# Nanobody substitutions against RNA pseudouridylate synthase domain-containing protein 2

The target is RNA pseudouridylate synthase domain-containing protein 2 from Pancrustacea.

Target sequence: MRLRKVYPYYFTFTTFTKGRWVGEKILEVFAREFRAHPAEEYERCIRAGTLTVNYQRVDVDYRLRHNDLLANVVHSLESLLE

Starting nanobody, numbered sequentially along the chain: EVQLVESGGGLVRAGGSLRLSCAASLRSSSLRIAMMGWFRQDPGKEREFVAAIDWGSGDTSYPDSVKGRFTISKDNARNAVYLQMNNLKPEDTAVYYCAVIAMYRGEDRADTYWGQGTQVTVSS

Here is the predicted structure of the unmutated complex.
Amino acid sequence: MRLRKVYPYYFTFTTFTKGRWVGEKILEVFAREFRAHPAEEYERCIRAGTLTVNYQRVDVDYRLRHNDLLANVVHSLESLLE
Amino acid sequence: EVQLVESGGGLVRAGGSLRLSCAASLRSSSLRIAMMGWFRQDPGKEREFVAAIDWGSGDTSYPDSVKGRFTISKDNARNAVYLQMNNLKPEDTAVYYCAVIAMYRGEDRADTYWGQGTQVTVSS
Repeated sequence: MRLRKVYPYYFTFTTFTKGRWVGEKILEVFAREFRAHPAEEYERCIRAGTLTVNYQRVDVDYRLRHNDLLANVVHSLESLLE
Repeated sequence: EVQLVESGGGLVRAGGSLRLSCAASLRSSSLRIAMMGWFRQDPGKEREFVAAIDWGSGDTSYPDSVKGRFTISKDNARNAVYLQMNNLKPEDTAVYYCAVIAMYRGEDRADTYWGQGTQVTVSS
């Protein structure tokens, strides 16, 4: 039996790169600024393509630029029950 | 994999309006759309973010350069997004690309797919 969907299936966290982050590595910024996950989880997200820059997969050593759009797609709890 | 088809581009005078459409065809039952959006590019320049919509929540994002003039919307049944572009300016001239971030069902893995683009030209 298929579970009734609870919208949304995936959550997307998005933000534009702040000026103070320009030139820093994406992994360092996320590990420092967004404490929801440890650095190892953000590294996994970058490698998995669920943490992107301007919708593009980047290397873990990528350095942020002005107006980069940062997006992290996260599984909802409901999608894990399928 | 995902195939994207953009349409709706063309020539319009400054101050005018255009509506772009992009339909996604998902070739695997294991793929789900997470986000769709629009980017644009002038020859010789880097691709610029224009609009994005979260496929689940419907939350939208825009840079200041288009905020208030452009509106992204979606049609979940058709796996499509639209970009309503109002009060167009010559600087909006570009090739507009549709993009999708697709997630694999049951996995923490995603890929990004791009369309081939549609030309928008805004004349003075």

All structures and binding outcomes here are predicted by computation, and none is measured.

## The CDR loops near target Y10, T50 and Y55

The first mutant, G56->A in CDR2, scores about level with the starting design, which remains the baseline. The glycine has no consistent partner on the target, while alanine rests against target Y10. This small added contact brings no predicted benefit.

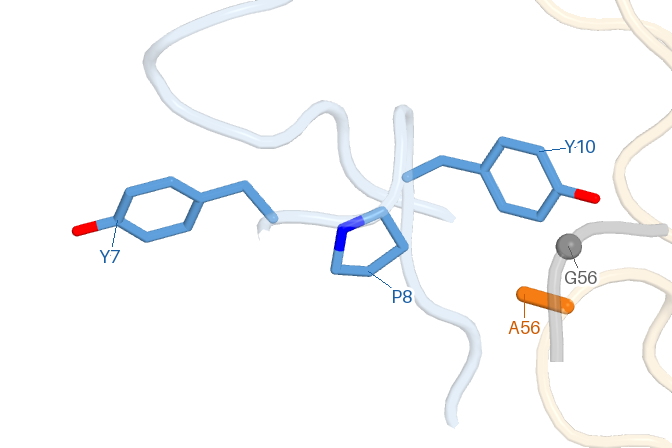
G56->A near target Y7, P8 and Y10, with the old side chain in gray, the new one in orange and target residues in blue. In every panel, a dashed line is a polar contact in that particular model; the discussion ignores those that don't recur across predictions.

Y104->A in CDR3 is expected to reduce affinity. The tyrosine only grazes target Y10, yet without it the complex cannot be modelled reliably. So light a contact does not explain the loss; the ring may help hold the loop in shape.

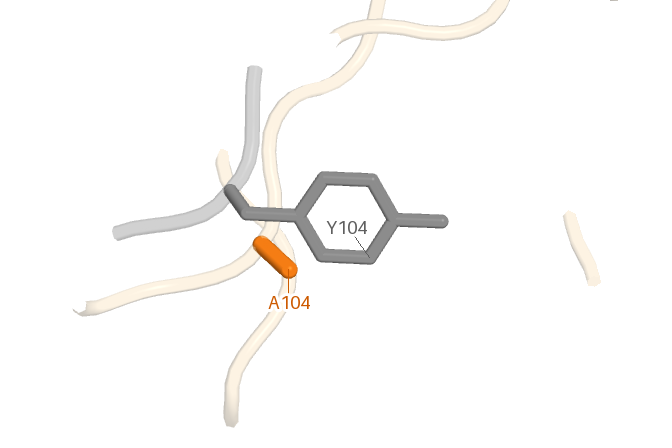
Y104->A, with no target residue close enough to be drawn.

With R109->K in CDR3, the modelled interaction is essentially unchanged, and arginine stays. Both side chains are long and positively charged, and both just brush target A48 and T50.

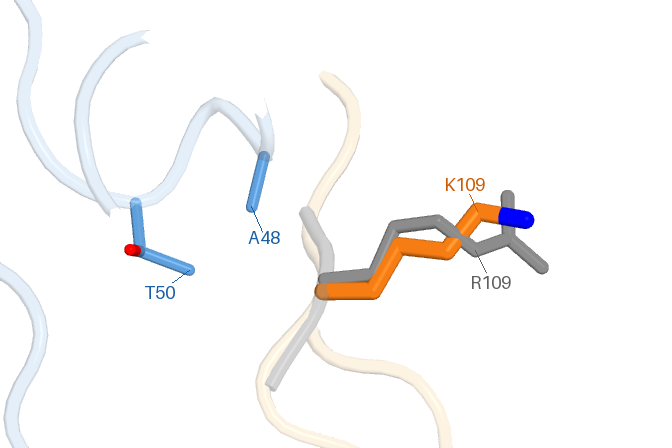
R109->K beside target A48 and T50.

G37->A in CDR1 gives a predicted loss. The glycine sits at the edge of contact with target Y55, and the alanine mutant has no dependable placement on the target. There may be too little room here for even a methyl group.

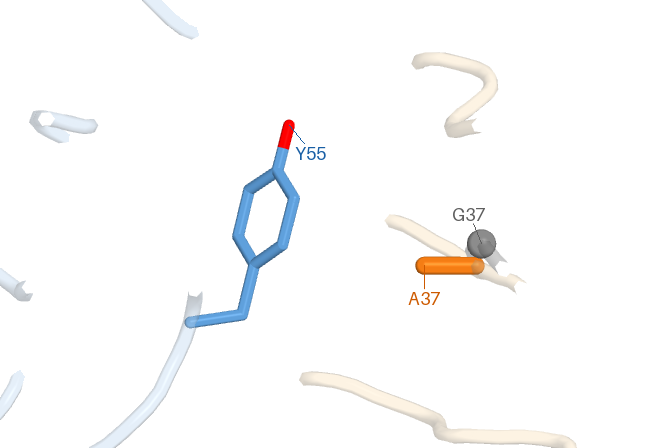
G37->A next to target Y55.

## Binder positions 103 and 35

M103->P in CDR3 is expected to enhance affinity and becomes the baseline. Methionine lies against target Y10, T50, V73 and H75, whereas proline keeps only Y10, and binder R109 now settles against target A48. Since position 103 touches less of the target, the gain may come from proline's ring restricting the backbone to a shape that suits this surface.

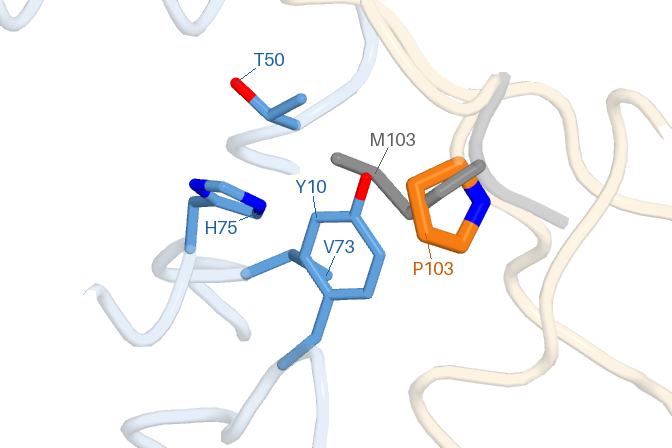
M103->P among target Y10, T50, V73 and H75.

M35->Q in CDR1 produces a large predicted gain and is carried forward alongside P103. Methionine makes nonpolar contact with target T12, T14 and Y55. Glutamine still lies against T12 and Y55 and adds hydrogen bonds to T14 and Y55. All three target residues carry hydroxyl groups, so an amide of similar length plausibly suits them better than a thioether.

Elsewhere, binder P103 reaches target V73. The gain comes despite the loss of two hydrogen bonds, from binder D54 to the side chain of target T12 and from binder S61 to target T14.

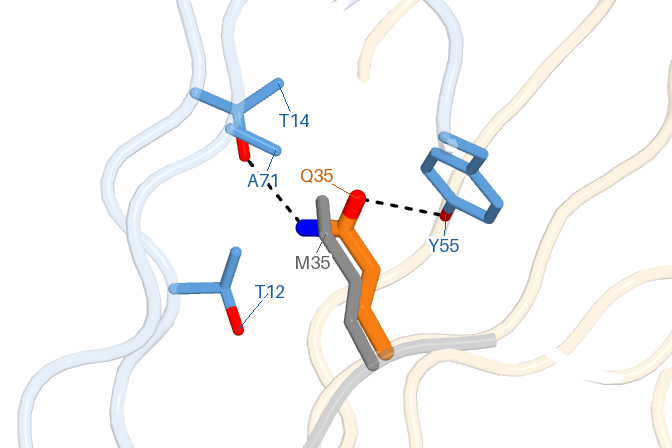
M35->Q with target T12, T14, Y55 and A71.

## Around target Y55

The G37->S mutant scores far below the new baseline. Serine goes beyond glycine's faint contact, pressing on target Y55 and hydrogen-bonding to it, while binder I101 replaces P103 against target V73. As with alanine, crowding or the loss of glycine's backbone freedom could be responsible, and the new hydrogen bond does not compensate.

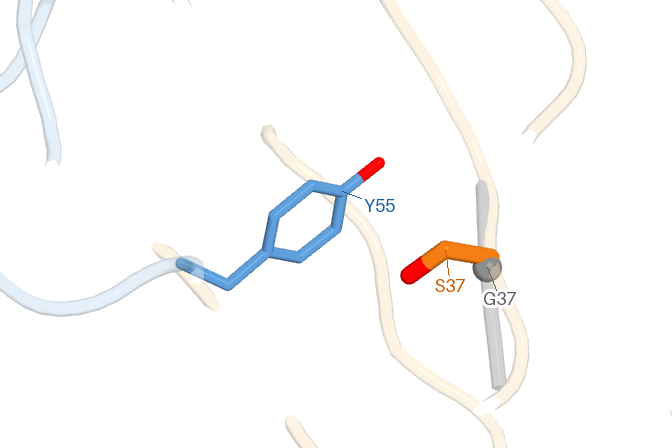
G37->S next to target Y55.

The modelled interaction gets weaker with Q35->T. Threonine retains the contacts with target T12 and Y55, including the hydrogen bond to Y55, but not the bond to T14, probably because it is too short. Binder P63, P103 and A110 also slip away from target F16, V73 and T50, respectively. Binder D54 recovers its bond to the target T12 side chain and binder I101 meets target V73, but these do not make up the difference.

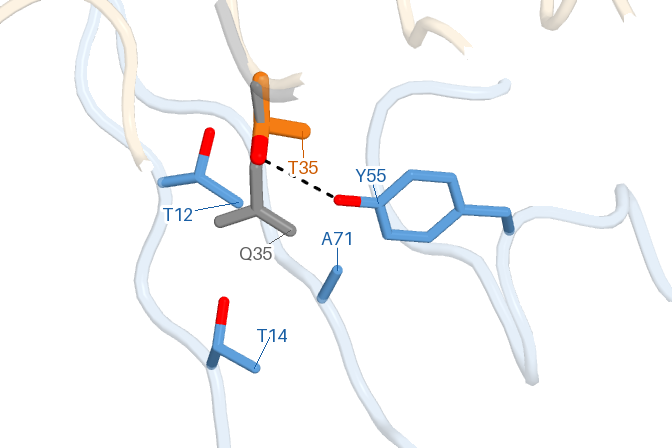
Q35->T with target T12, T14, Y55 and A71.

T112->W in CDR3 is expected to reduce affinity sharply. Threonine touches target Y55 and hydrogen-bonds to its backbone. Tryptophan spreads over target Y55, Q56 and R57 but gives up that bond. Binder D111 loses its salt bridge to target R57, and binder A110 loses both its backbone bond to R57 and its contact with target T50, although binder D54 regains its bond to the target T12 side chain. The bulky ring appears to disrupt a polar network worth more than the surface it covers.

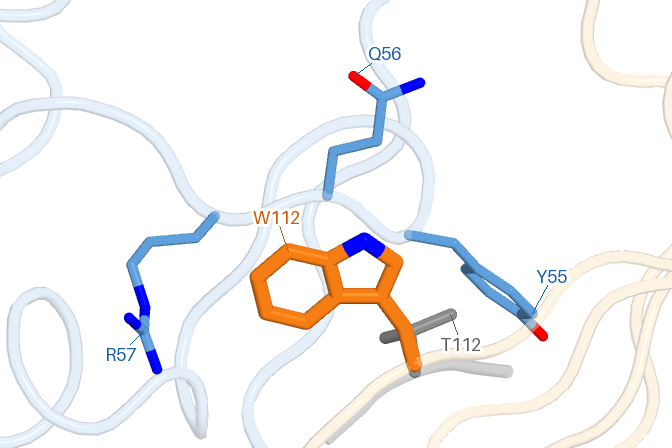
T112->W against target Y55, Q56 and R57.

Q35->A scores below the baseline. Alanine touches only target T12, having lost both of glutamine's hydrogen bonds and the contact with target Y55. As in the threonine mutant, binder P103 and A110 lose contacts while D54 and I101 gain them. Taken together, methionine, threonine and alanine suggest that this position needs both reach and polarity.

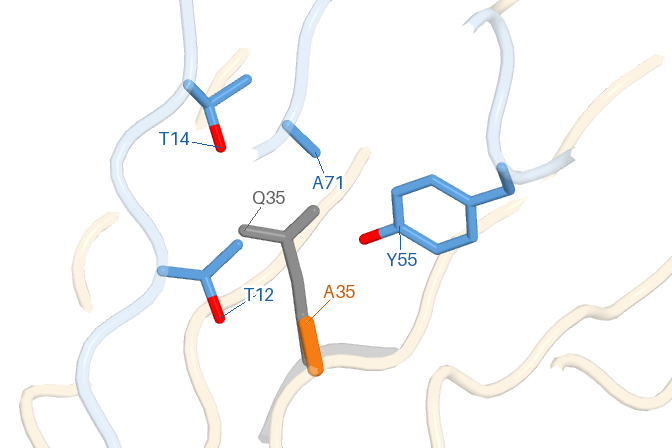
Q35->A with target T12, T14, Y55 and A71.

## Along the target strand from Y10 to T12

A34->H in CDR1 brings a large predicted loss. Alanine's methyl group sits against target V73, and with histidine no trustworthy complex emerges. A larger, polar ring probably does not fit this close nonpolar contact.

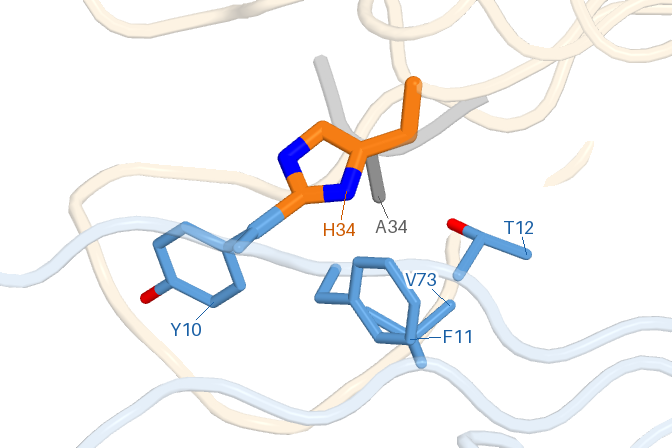
A34->H near target Y10, F11, T12 and V73.

S57->K in CDR2 makes no appreciable difference to predicted affinity, so serine is retained. Serine only skims target F11, and lysine finds no lasting partner. Its charged end may simply point into solvent.

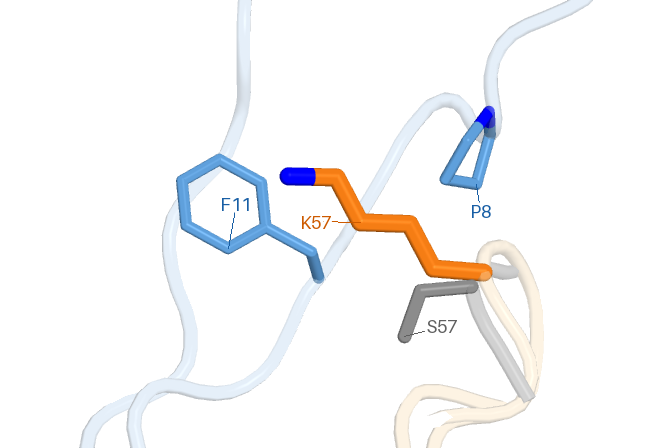
S57->K near target P8 and F11.

For D54->I, also in CDR2, the modelled interaction gets much weaker. Aspartate hydrogen-bonds to the backbone of target T12. Isoleucine still touches T12, but its hydrocarbon side chain cannot form that bond, which likely leaves a polar backbone group without a partner.

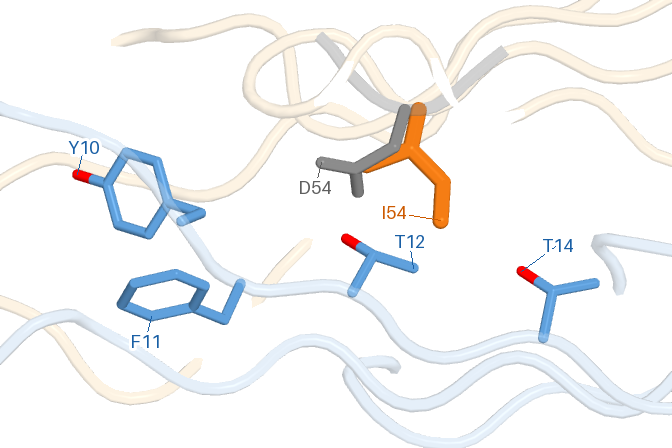
D54->I beside target Y10, F11, T12 and T14.

## CDR3 at target A48 and T50

R109->H scores below the baseline. Arginine and histidine both lie against target A48, so the contacts do not account for the drop. Lysine was tolerated in the starting design, which hints that length, flexibility or positive charge matters here.

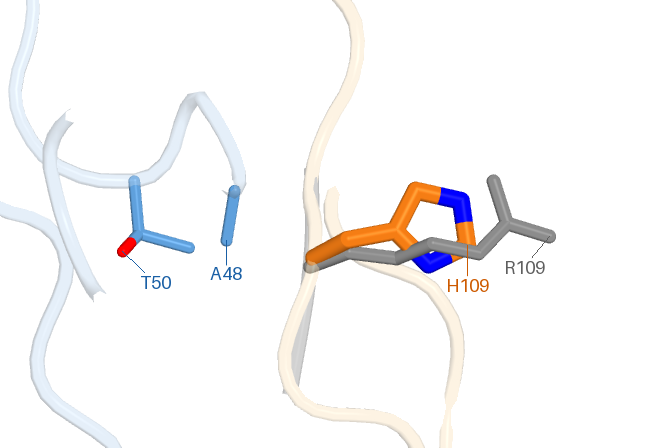
R109->H beside target A48 and T50.

A110->Y is expected to cut affinity substantially. Alanine nestles against target T50 while its backbone hydrogen-bonds to the backbone of target A48 and to target R57. The tyrosine mutant cannot be placed with confidence. A backbone held this close to the target probably leaves no space for an aromatic ring.

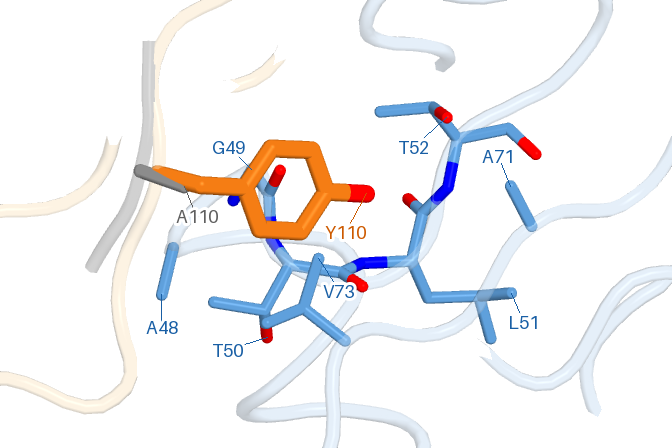
A110->Y laid onto the earlier design's pose, with target residues including A48, G49, T50 and T52.

## Binder positions 37 and 101, facing target Y55

G37->N scores well below the baseline. Where glycine makes only marginal contact with target Y55, asparagine leaves the binding arrangement uncertain. An amide helps at position 35, but here it seems to meet the same obstacle as alanine and serine.

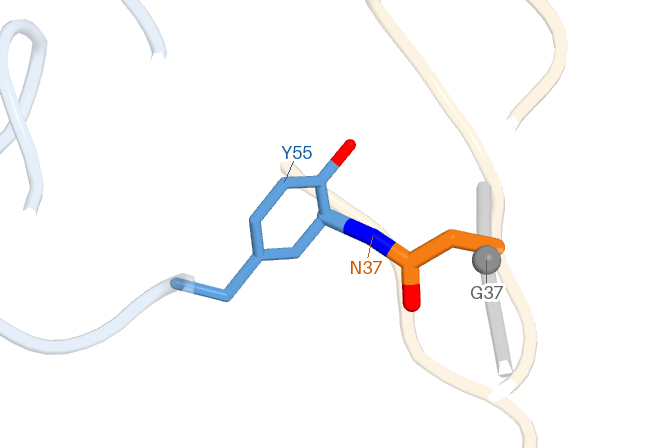
G37->N next to target Y55.

A steep predicted loss follows I101->R in CDR3. Isoleucine provides a nonpolar surface for target Y55, and the arginine mutant yields no convincing complex. A long, charged side chain is probably hard to accommodate where a compact hydrophobic one sits.

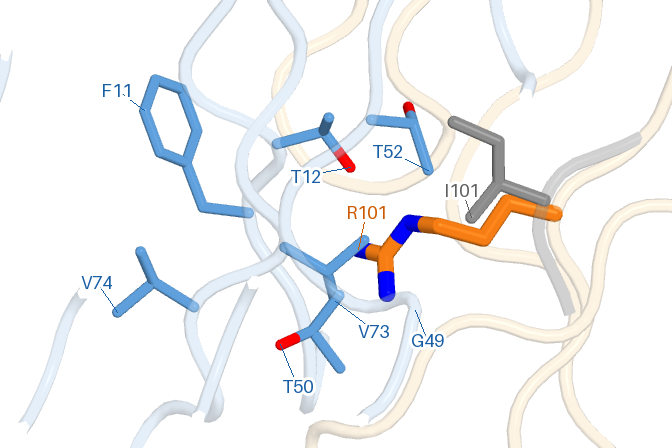
I101->R laid onto the earlier design's pose, with target residues including F11, T12, T50, T52 and V73.

With G37->Y, the modelled interaction becomes far weaker. Glycine's light touch on target Y55 again gives way to an unreliable model. Small, polar and aromatic replacements all score below glycine, consistent with a need for either its minimal size or its backbone flexibility.

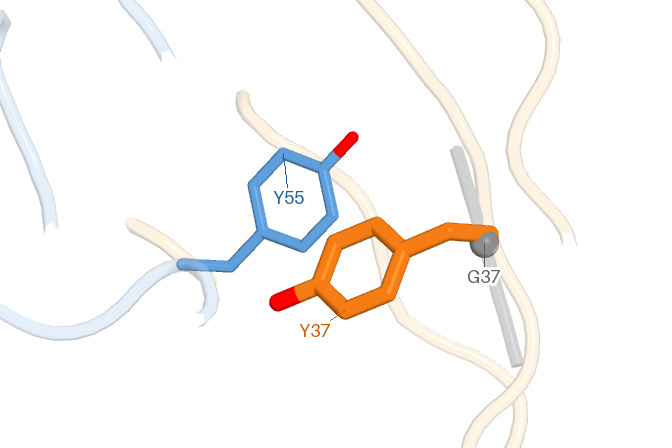
G37->Y next to target Y55.

## The whole interface

The best design carries M103->P and M35->Q. It scores far above the starting nanobody, and its interface is predicted with confidence.

Final sequence: EVQLVESGGGLVRAGGSLRLSCAASLRSSSLRIAQMGWFRQDPGKEREFVAAIDWGSGDTSYPDSVKGRFTISKDNARNAVYLQMNNLKPEDTAVYYCAVIAPYRGEDRADTYWGQGTQVTVSS

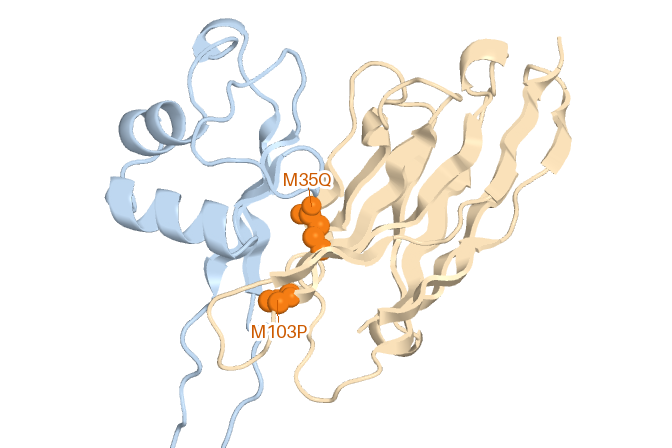
The final complex, with the target in pale blue, the binder in pale orange and the side chains that differ from the start as orange spheres.

The predictions favor a binder built around target Y55, surrounding it with F39, A99, I101, T112 and W114 and keeping glycine at position 37. Binder position 35 does best with glutamine, which hydrogen-bonds to both target T14 and Y55. Target T12 calls for a backbone hydrogen-bond partner, supplied by binder D54, and target V73 suits a small nonpolar neighbor at binder position 34.

In CDR3, the models favor proline at 103, against target Y10 and V73, tyrosine at 104, and arginine or possibly lysine at 109. Binder A110, D111 and T112 secure the loop to target A48, Y55 and R57 through hydrogen bonds and a salt bridge. Other contacts persist but are not tested by substitution: binder D108 meets target R44, binder E46 pairs with target R65, and binder F49 and P63 cover target F16. Binder positions 56 and 57 tolerate the changes tried without a predicted gain.

The predictions argue against bulky rings at binder positions 34, 110 and 112, any of the tested side chains at 37, a shorter residue at 35, a hydrophobic replacement at 54 and a positive charge at 101.